# A minibinder against a molybdopterin-binding domain protein

The target is an oxidoreductase molybdopterin-binding domain-containing protein from Cellulomonadaceae.

Target sequence: MDARRRNRTAAATTAIGILGILAACSSTAQASPVVVVHEATLATLSNLEPPTAADVALTVERADGTLVQLSIPQLEALHTVSAELYEPFLDTRVTFQGVPLRDLFAFLEIPASATQLHTVALNEYEVYLPVSIADDPEAILATRADGELIPLDEGGPTRVVLTDDHPQAHDESLWIWSLKILSIP

Starting binder sequence: PEDAQLRARLKRLIRRLQRLFIAFWWEMEDLAEQGGDPEEEKELKDEYREERDELLAMIREVEEELA

Computed backbone of the complex, before any changes:
């Protein structure tokens, strides 16, 4: 009994099982730059339990002044995709995993009237992010790069990344590193 | 062509700001591993904040010119 080969097959079966759950999205057999990793297990804002303060990765200020705070595990509980894309700061291709901004904005209940969101990074740089960044092709709030959580010195714990075909992918100011605060007007 | 030069300057300033923040982060990690001397911590933070605020001011000036 070759446990090495059977264990790799079983591990691949576990990974295939995860992709199998997502296969409904990828069953089109298209060469999509975006692959669904899993569907949301945290589907609505009302089901969000506040994280411990030490675990907060993102603070969202809603228009009414209330705060929504998410940890990395909670961000990873949203609809999650994987995409190989050109990373312009490393000049190489990287596979990022995270929540598409479209799905994040829907979860956060961004008002249809909003055209811009105010963002603040850990380094205090501010961007007025156009809501349209979430259109097709998708932009992603990544929590993983090449399968691993993103360390701070690589622009983590989260990064806004843009797919190869995203019309704004050339604007490096939209590739937000270490997103801390998102404010809904 | 002035807009293109301003956009290139903006991108360089954003990258400088990030490099400054990461360098500060590593210096703070090193200090914590060495026992976290409060006076050294204050000096690192003060120097970082001064340089950060200068870069942020330059970034805002370029953004105002682009507006």
């Amino acid at each position: 009994m070759d446990a090495r080969r059977r264990n790799r097959t079983a591990a691949a079966t576990t990974a295939i099982g995860i992709l199998g759950i997502l296969a409904a999205c990828s069953s089109t057999a298209q060469a999509s730059p975006v692959v669904v990793v899993h569907e949301a297990t945290l589907a609505t804002l009302s089901n969000l339990e506040p994280p411990t303060a030490a675990d907060v990765a993102l603070t969202v200020e809603r228009a009414d002044g209330t705060l929504v705070q998410l940890s990395i595990p909670q961000l990873e509980a949203l609809h999650t995709v994987s995409a190989e894309l050109y990373e312009p700061f490393l000049d190489t291709r990287v596979t990022f995993q995270g929540v598409p901004l479209r799905d994040l904005f829907a979860f956060l209940e961004i008002p249809a009237s909003a055209t811009q969101l105010h963002t603040v990074a850990l380094n205090e740089y501010e961007v007025y992010l156009p809501v349209s960044i979430a259109d097709d092709p998708e932009a992603i709030l990544a929590t993983r790069a090449d399968g691993e959580l993103i360390p701070l010195d690589e622009g983590g714990p989260t990064r806004v990344v843009l797919t190869d075909d995203h019309p704004q992918a050339h604007d490096e100011s939209l590739w937000i590193w270490s997103l801390k605060i998102l404010s809904i007007p | 062509p002035e807009d293109a030069q301003l956009r290139a300057r903006l991108k360089r300033l954003i990258r400088r700001l990030q490099r400054l923040f990461i360098a500060f982060w590593w210096e703070m990690e090193d200090l914590a591993e060495q026992g976290g001397d409060p006076e050294e911590e204050k000096e690192l933070k003060d120097e970082y904040r001064e340089e950060r605020d200068e870069l942020l001011a330059m970034i805002r000036e370029v953004e105002e010119e682009l507006a």

All structures and effects described here are model-based predictions, and none has been tested experimentally.

## The surface around the target's Asn123 and Glu124

The first trial, Q18T, appears in the model to impair binding severely. In the starting design, which serves as the reference, Gln18 on helix 1 hydrogen bonds to the target's Asn123 and rests against Trp177. With threonine, the binder has no reliable placement. Threonine is also polar, but probably too short to reach both partners, and its branched side chain is less suited to a helix.

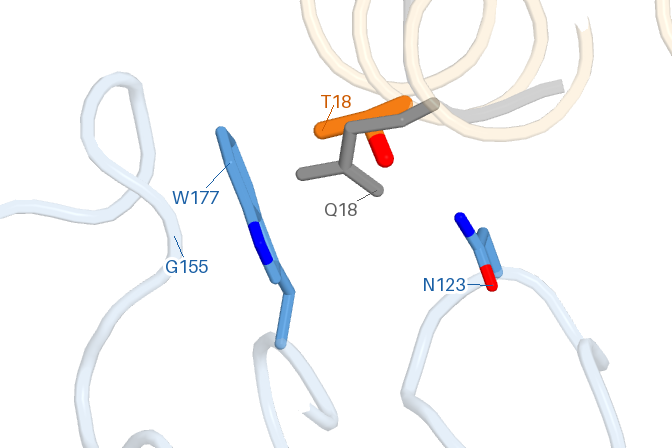
Q18T, with the old side chain in gray, the new one in orange, and the target's Asn123, Gly155 and Trp177 in blue. Only one of the repeated predictions is pictured each time, with dashes for its possible hydrogen bonds; the description keeps to bonds found in a majority of the models.

Were the binder to take on L56G, the predicted result would be a large loss of binding. Leu56, on helix 2, lies against the target's Glu124 and Tyr125, whereas the glycine variant finds no convincing pose. Glycine leaves no side chain to cover this strand and makes a helix more flexible, and either effect could be responsible.

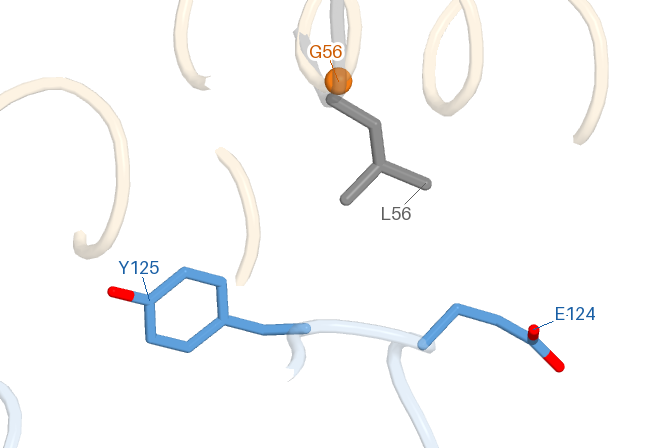
L56G laid onto the reference pose, with the target's Glu124 and Tyr125.

As far as predicted binding goes, R52H is detrimental. Arg52, on helix 2, packs against the target's Glu124. Histidine keeps that contact and adds a hydrogen bond to the backbone of Asn123, but the binder's Leu56 loses touch with Glu124. The new bond may not make up for the lost packing, or for giving up a positive charge beside an acidic residue.

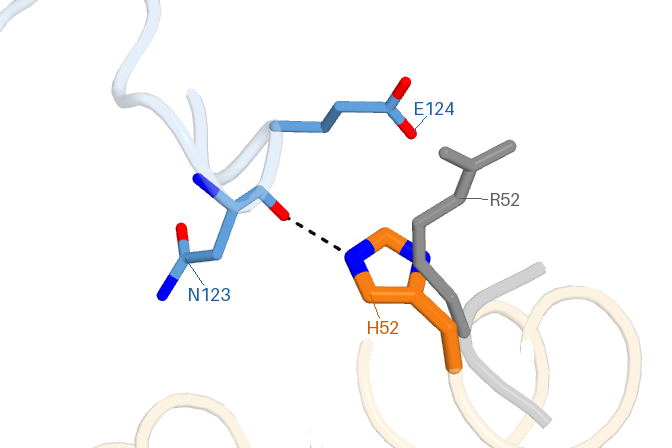
R52H beside the target's Asn123 and Glu124.

Y48L: a much worse binder, by prediction. Tyr48, on helix 2, only grazes the target's Asn123, yet the leucine variant cannot be docked with confidence. So faint a contact does not explain the loss, though the tyrosine might help support the binder's own fold.

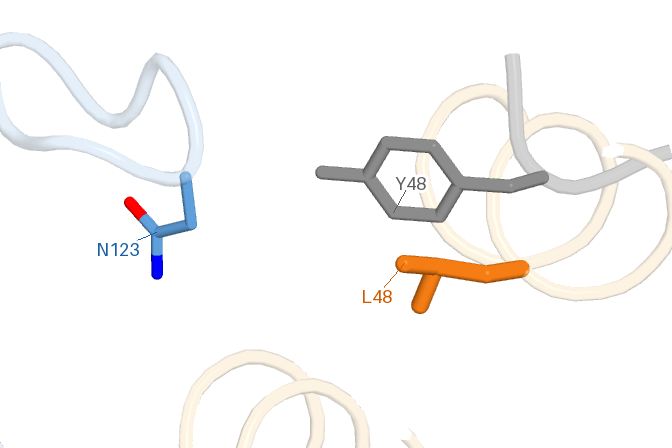
Y48L near the target's Asn123.

R52W appears to weaken modelled binding sharply. The reference's arginine lies along the target's Glu124, while tryptophan leaves the pose uncertain. Taken with the histidine result, this suggests that the site prefers a flexible, positive side chain to a rigid ring. The starting design remains the reference.

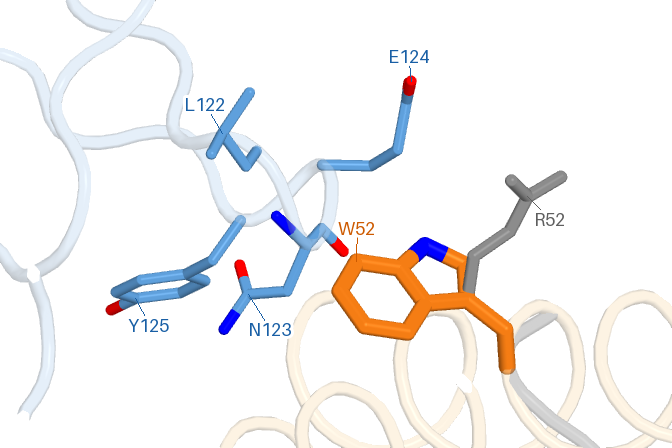
R52W laid onto the reference pose, with the target's Leu122, Asn123, Glu124 and Tyr125.

## The target's Phe89, Tyr125 and Glu172

With K11R, the expected result would be essentially no change in binding. Lys11, on helix 1, packs against the target's Glu172. Arginine adds a salt bridge to that residue and also touches Pro88 and Phe89. Elsewhere, the binder's Arg7 gains a salt bridge to Glu172, and its Glu63 packs against Tyr125. These extra contacts bring no clear advantage, perhaps because exposed charge pairs compete with water, and the reference keeps lysine.

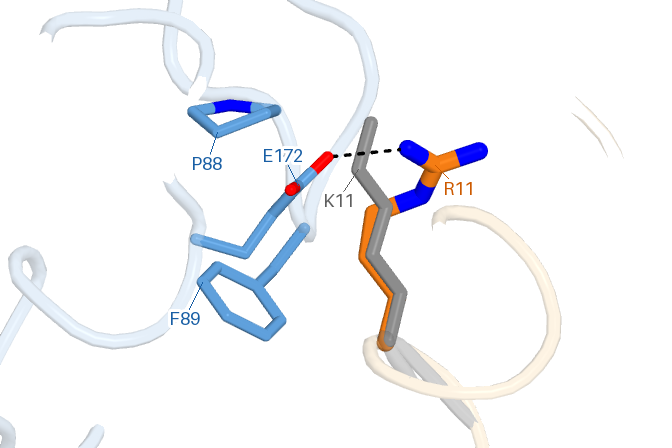
K11R with the target's Pro88, Phe89 and Glu172, the old binder laid onto the new pose.

For predicted binding, L17Q is highly detrimental. Leu17, on helix 1, sits against the target's Asn123 and Tyr125, and no dependable pose emerges with glutamine. A likely reason is that a polar amide pays to shed its water in a spot where leucine's hydrocarbon fits readily against the tyrosine ring.

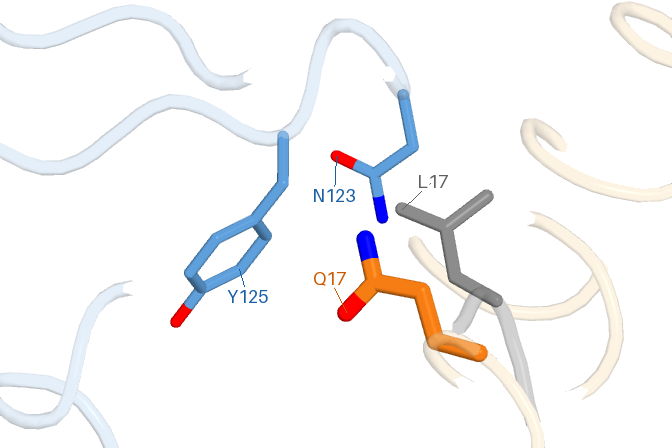
L17Q beside the target's Asn123 and Tyr125.

E63F: a better binder, according to the model. Glu63, near the end of helix 2, hydrogen bonds to the target's Tyr125. Phenylalanine instead packs against Tyr125 and Ser173, and the binder's Arg7 gains a salt bridge to the target's Asp171. Burying an aromatic ring is plausibly worth more here than the hydrogen bond, and removing a negative charge may also help on this acidic surface. The change is carried forward into a new reference.

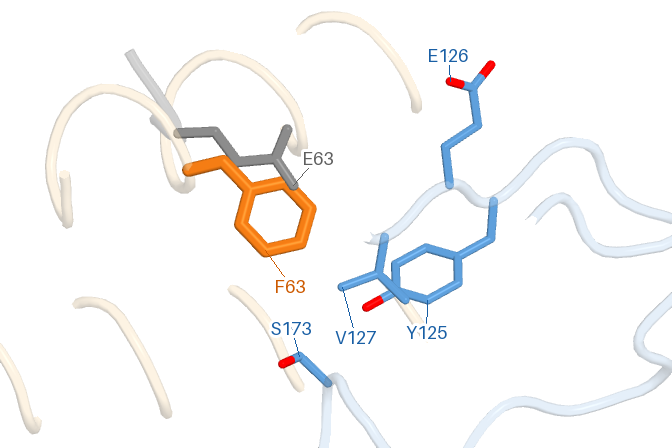
E63F among the target's Tyr125, Glu126, Val127 and Ser173.

L17H appears to do serious harm to predicted binding. Leucine's fit against the target's Asn123 and Tyr125 gives way to a complex with no settled arrangement. Histidine and glutamine differ in shape but are both polar, which points to a need for a nonpolar side chain at this position.

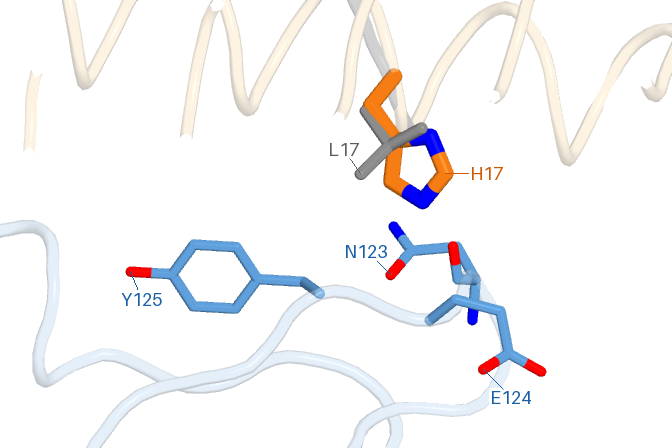
L17H laid onto the reference pose, with the target's Asn123, Glu124 and Tyr125.

Were the binder to adopt I14V, the model would expect a steep loss of binding. Ile14, on helix 1, contacts the target's Phe89 and Tyr125. Valine is only one carbon smaller, yet the binder can no longer be placed reliably. Isoleucine's extra reach may be needed to fill the space between these aromatic rings.

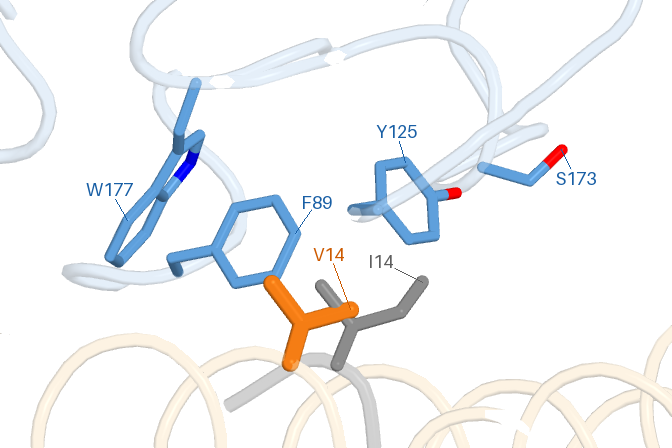
I14V among the target's Phe89, Tyr125, Ser173 and Trp177.

## Helix 2 along the target's strand

As far as modelled binding goes, L56K is beneficial. In the current reference, Leu56 packs against the target's Glu124. Lysine preserves that packing, hydrogen bonds to the Glu124 backbone and forms a salt bridge with Glu126. Its hydrocarbon stem seems to stand in for leucine while its charged tip complements the acidic strand. The reference now carries both E63F and L56K.

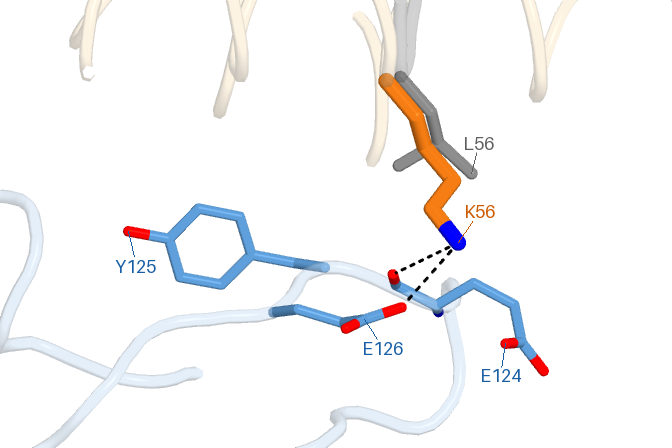
L56K beside the target's Glu124, Tyr125 and Glu126.

K56H: a far weaker binder, as predicted by the model. Lys56 engages the target's Glu124 and Glu126, but the histidine variant has no trustworthy pose. Histidine is shorter and mostly uncharged at neutral pH. Charge cannot be the whole story, since leucine is tolerated, so a nonring side chain able to lie along Glu124 probably matters too.

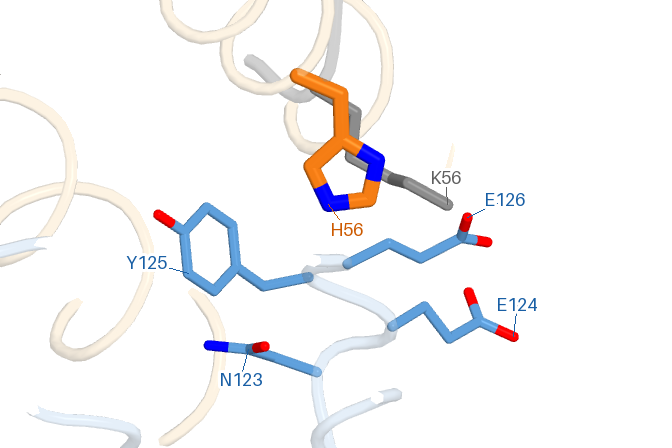
K56H with the target's Asn123, Glu124, Tyr125 and Glu126.

## The outer parts of helix 1

R7A appears to reduce predicted binding greatly. In the current reference, Arg7 merely brushes the target's His170, yet alanine leaves the binder without a well-defined position. That contact hardly accounts for the effect. Arg7 does pair with the target's Asp171 or Glu172 in earlier models, so its attraction to this acidic patch may matter.

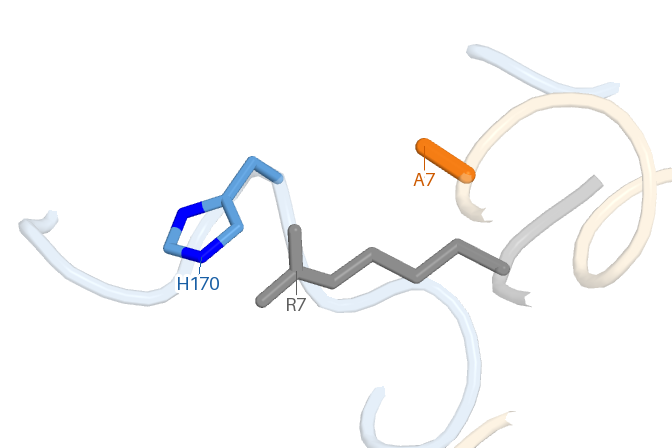
R7A near the target's His170.

Introducing D3E would leave expected binding about the same. Neither aspartate nor glutamate makes a lasting contact with the target from the start of helix 1, and the charge is unchanged. Farther along, the binder's Ile14 gains contact with the target's Ser173, while its Arg15 loses packing on Phe89 and its Gln18 loses a hydrogen bond to the Leu152 backbone. These shifts have no evident net effect, and the reference keeps Asp3.

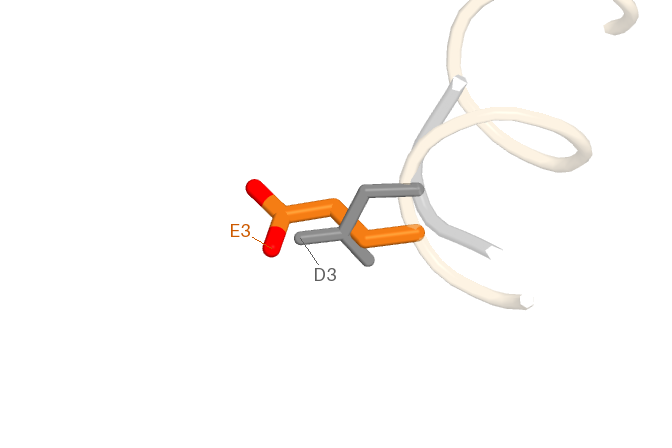
D3E, with no target residue close enough to be drawn.

In terms of predicted binding, W25I is neutral. Trp25, on helix 1, leans on the target's Leu152, and isoleucine does likewise, although the binder's Phe63 loses contact with the target's Val127. A smaller hydrophobic side chain seems to suffice here, but it offers no gain and is not carried forward.

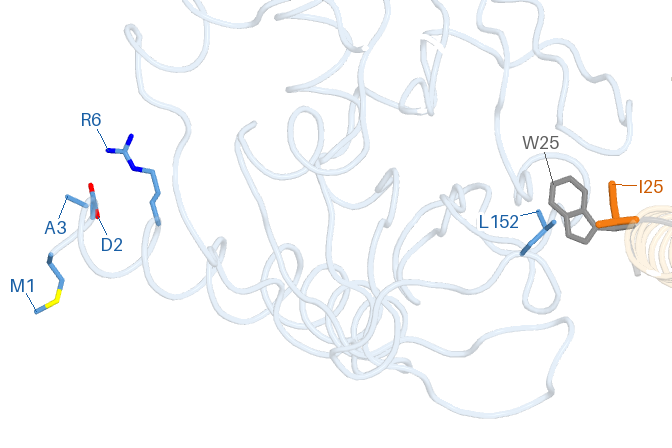
W25I with the target's Leu152, along with its Met1, Asp2, Ala3 and Arg6.

K11I: a much poorer binder in the model. Lys11 in the current reference hydrogen bonds to the backbone of the target's Pro88 and packs against Phe89 and Glu172. Isoleucine retains the packing but cannot make the hydrogen bond. The pose shifts, and the binder's Arg15 and Phe63 lose their contacts with the target's Phe89 and Val127, respectively. Since arginine is tolerated, a long side chain with a positive tip probably helps hold the helix in place.

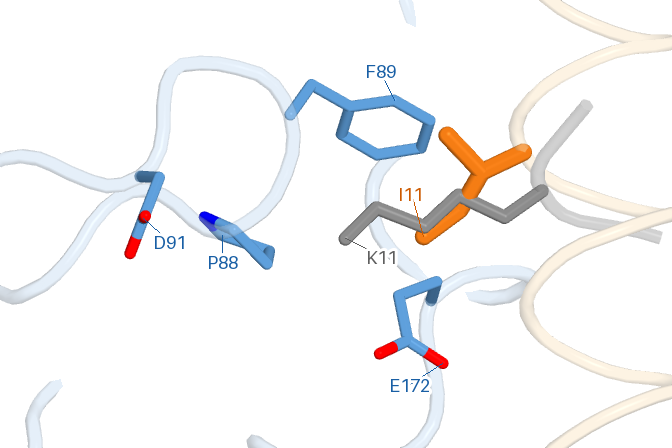
K11I among the target's Pro88, Phe89, Asp91 and Glu172.

## The whole interface

The best design combines E63F and L56K. It has a confidently modelled interface and is predicted to bind far better than the starting design.

Final binder sequence: PEDAQLRARLKRLIRRLQRLFIAFWWEMEDLAEQGGDPEEEKELKDEYREERDELKAMIREVFEELA

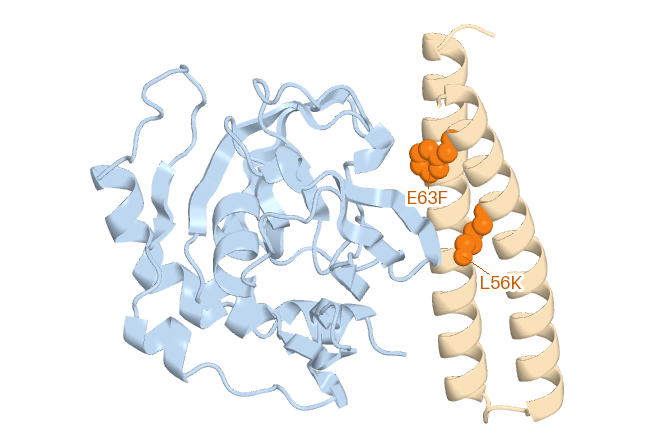
The final complex, with the target in pale blue, the binder in pale orange, and the side chains that differ from the start as orange spheres.

The predictions favor a binder that surrounds the target's Tyr125 with nonpolar side chains: isoleucine at position 14, leucine at 17 and phenylalanine at 63, with Ile59 alongside. Next to these, the binder's Gln18 supplies a long polar side chain that reaches the target's Asn123 and the Leu152 backbone. The binder's Phe21, Ile22 and Trp25 cover Leu152, and position 25 also accepts isoleucine.

Around this core, the predictions favor long, flexible, positive side chains: Arg52 and Lys56 facing the target's Glu124 and Glu126, and lysine or arginine at position 11 near Glu172. The binder's Arg7 and Tyr48 are worth keeping despite their sparse contacts, while position 3 takes either acidic residue. The changes to avoid, by these predictions, are shortening positions 14 or 18, making 17 polar, placing rings at 52, using glycine or histidine at 56, and removing the positive charge at 7 or 11.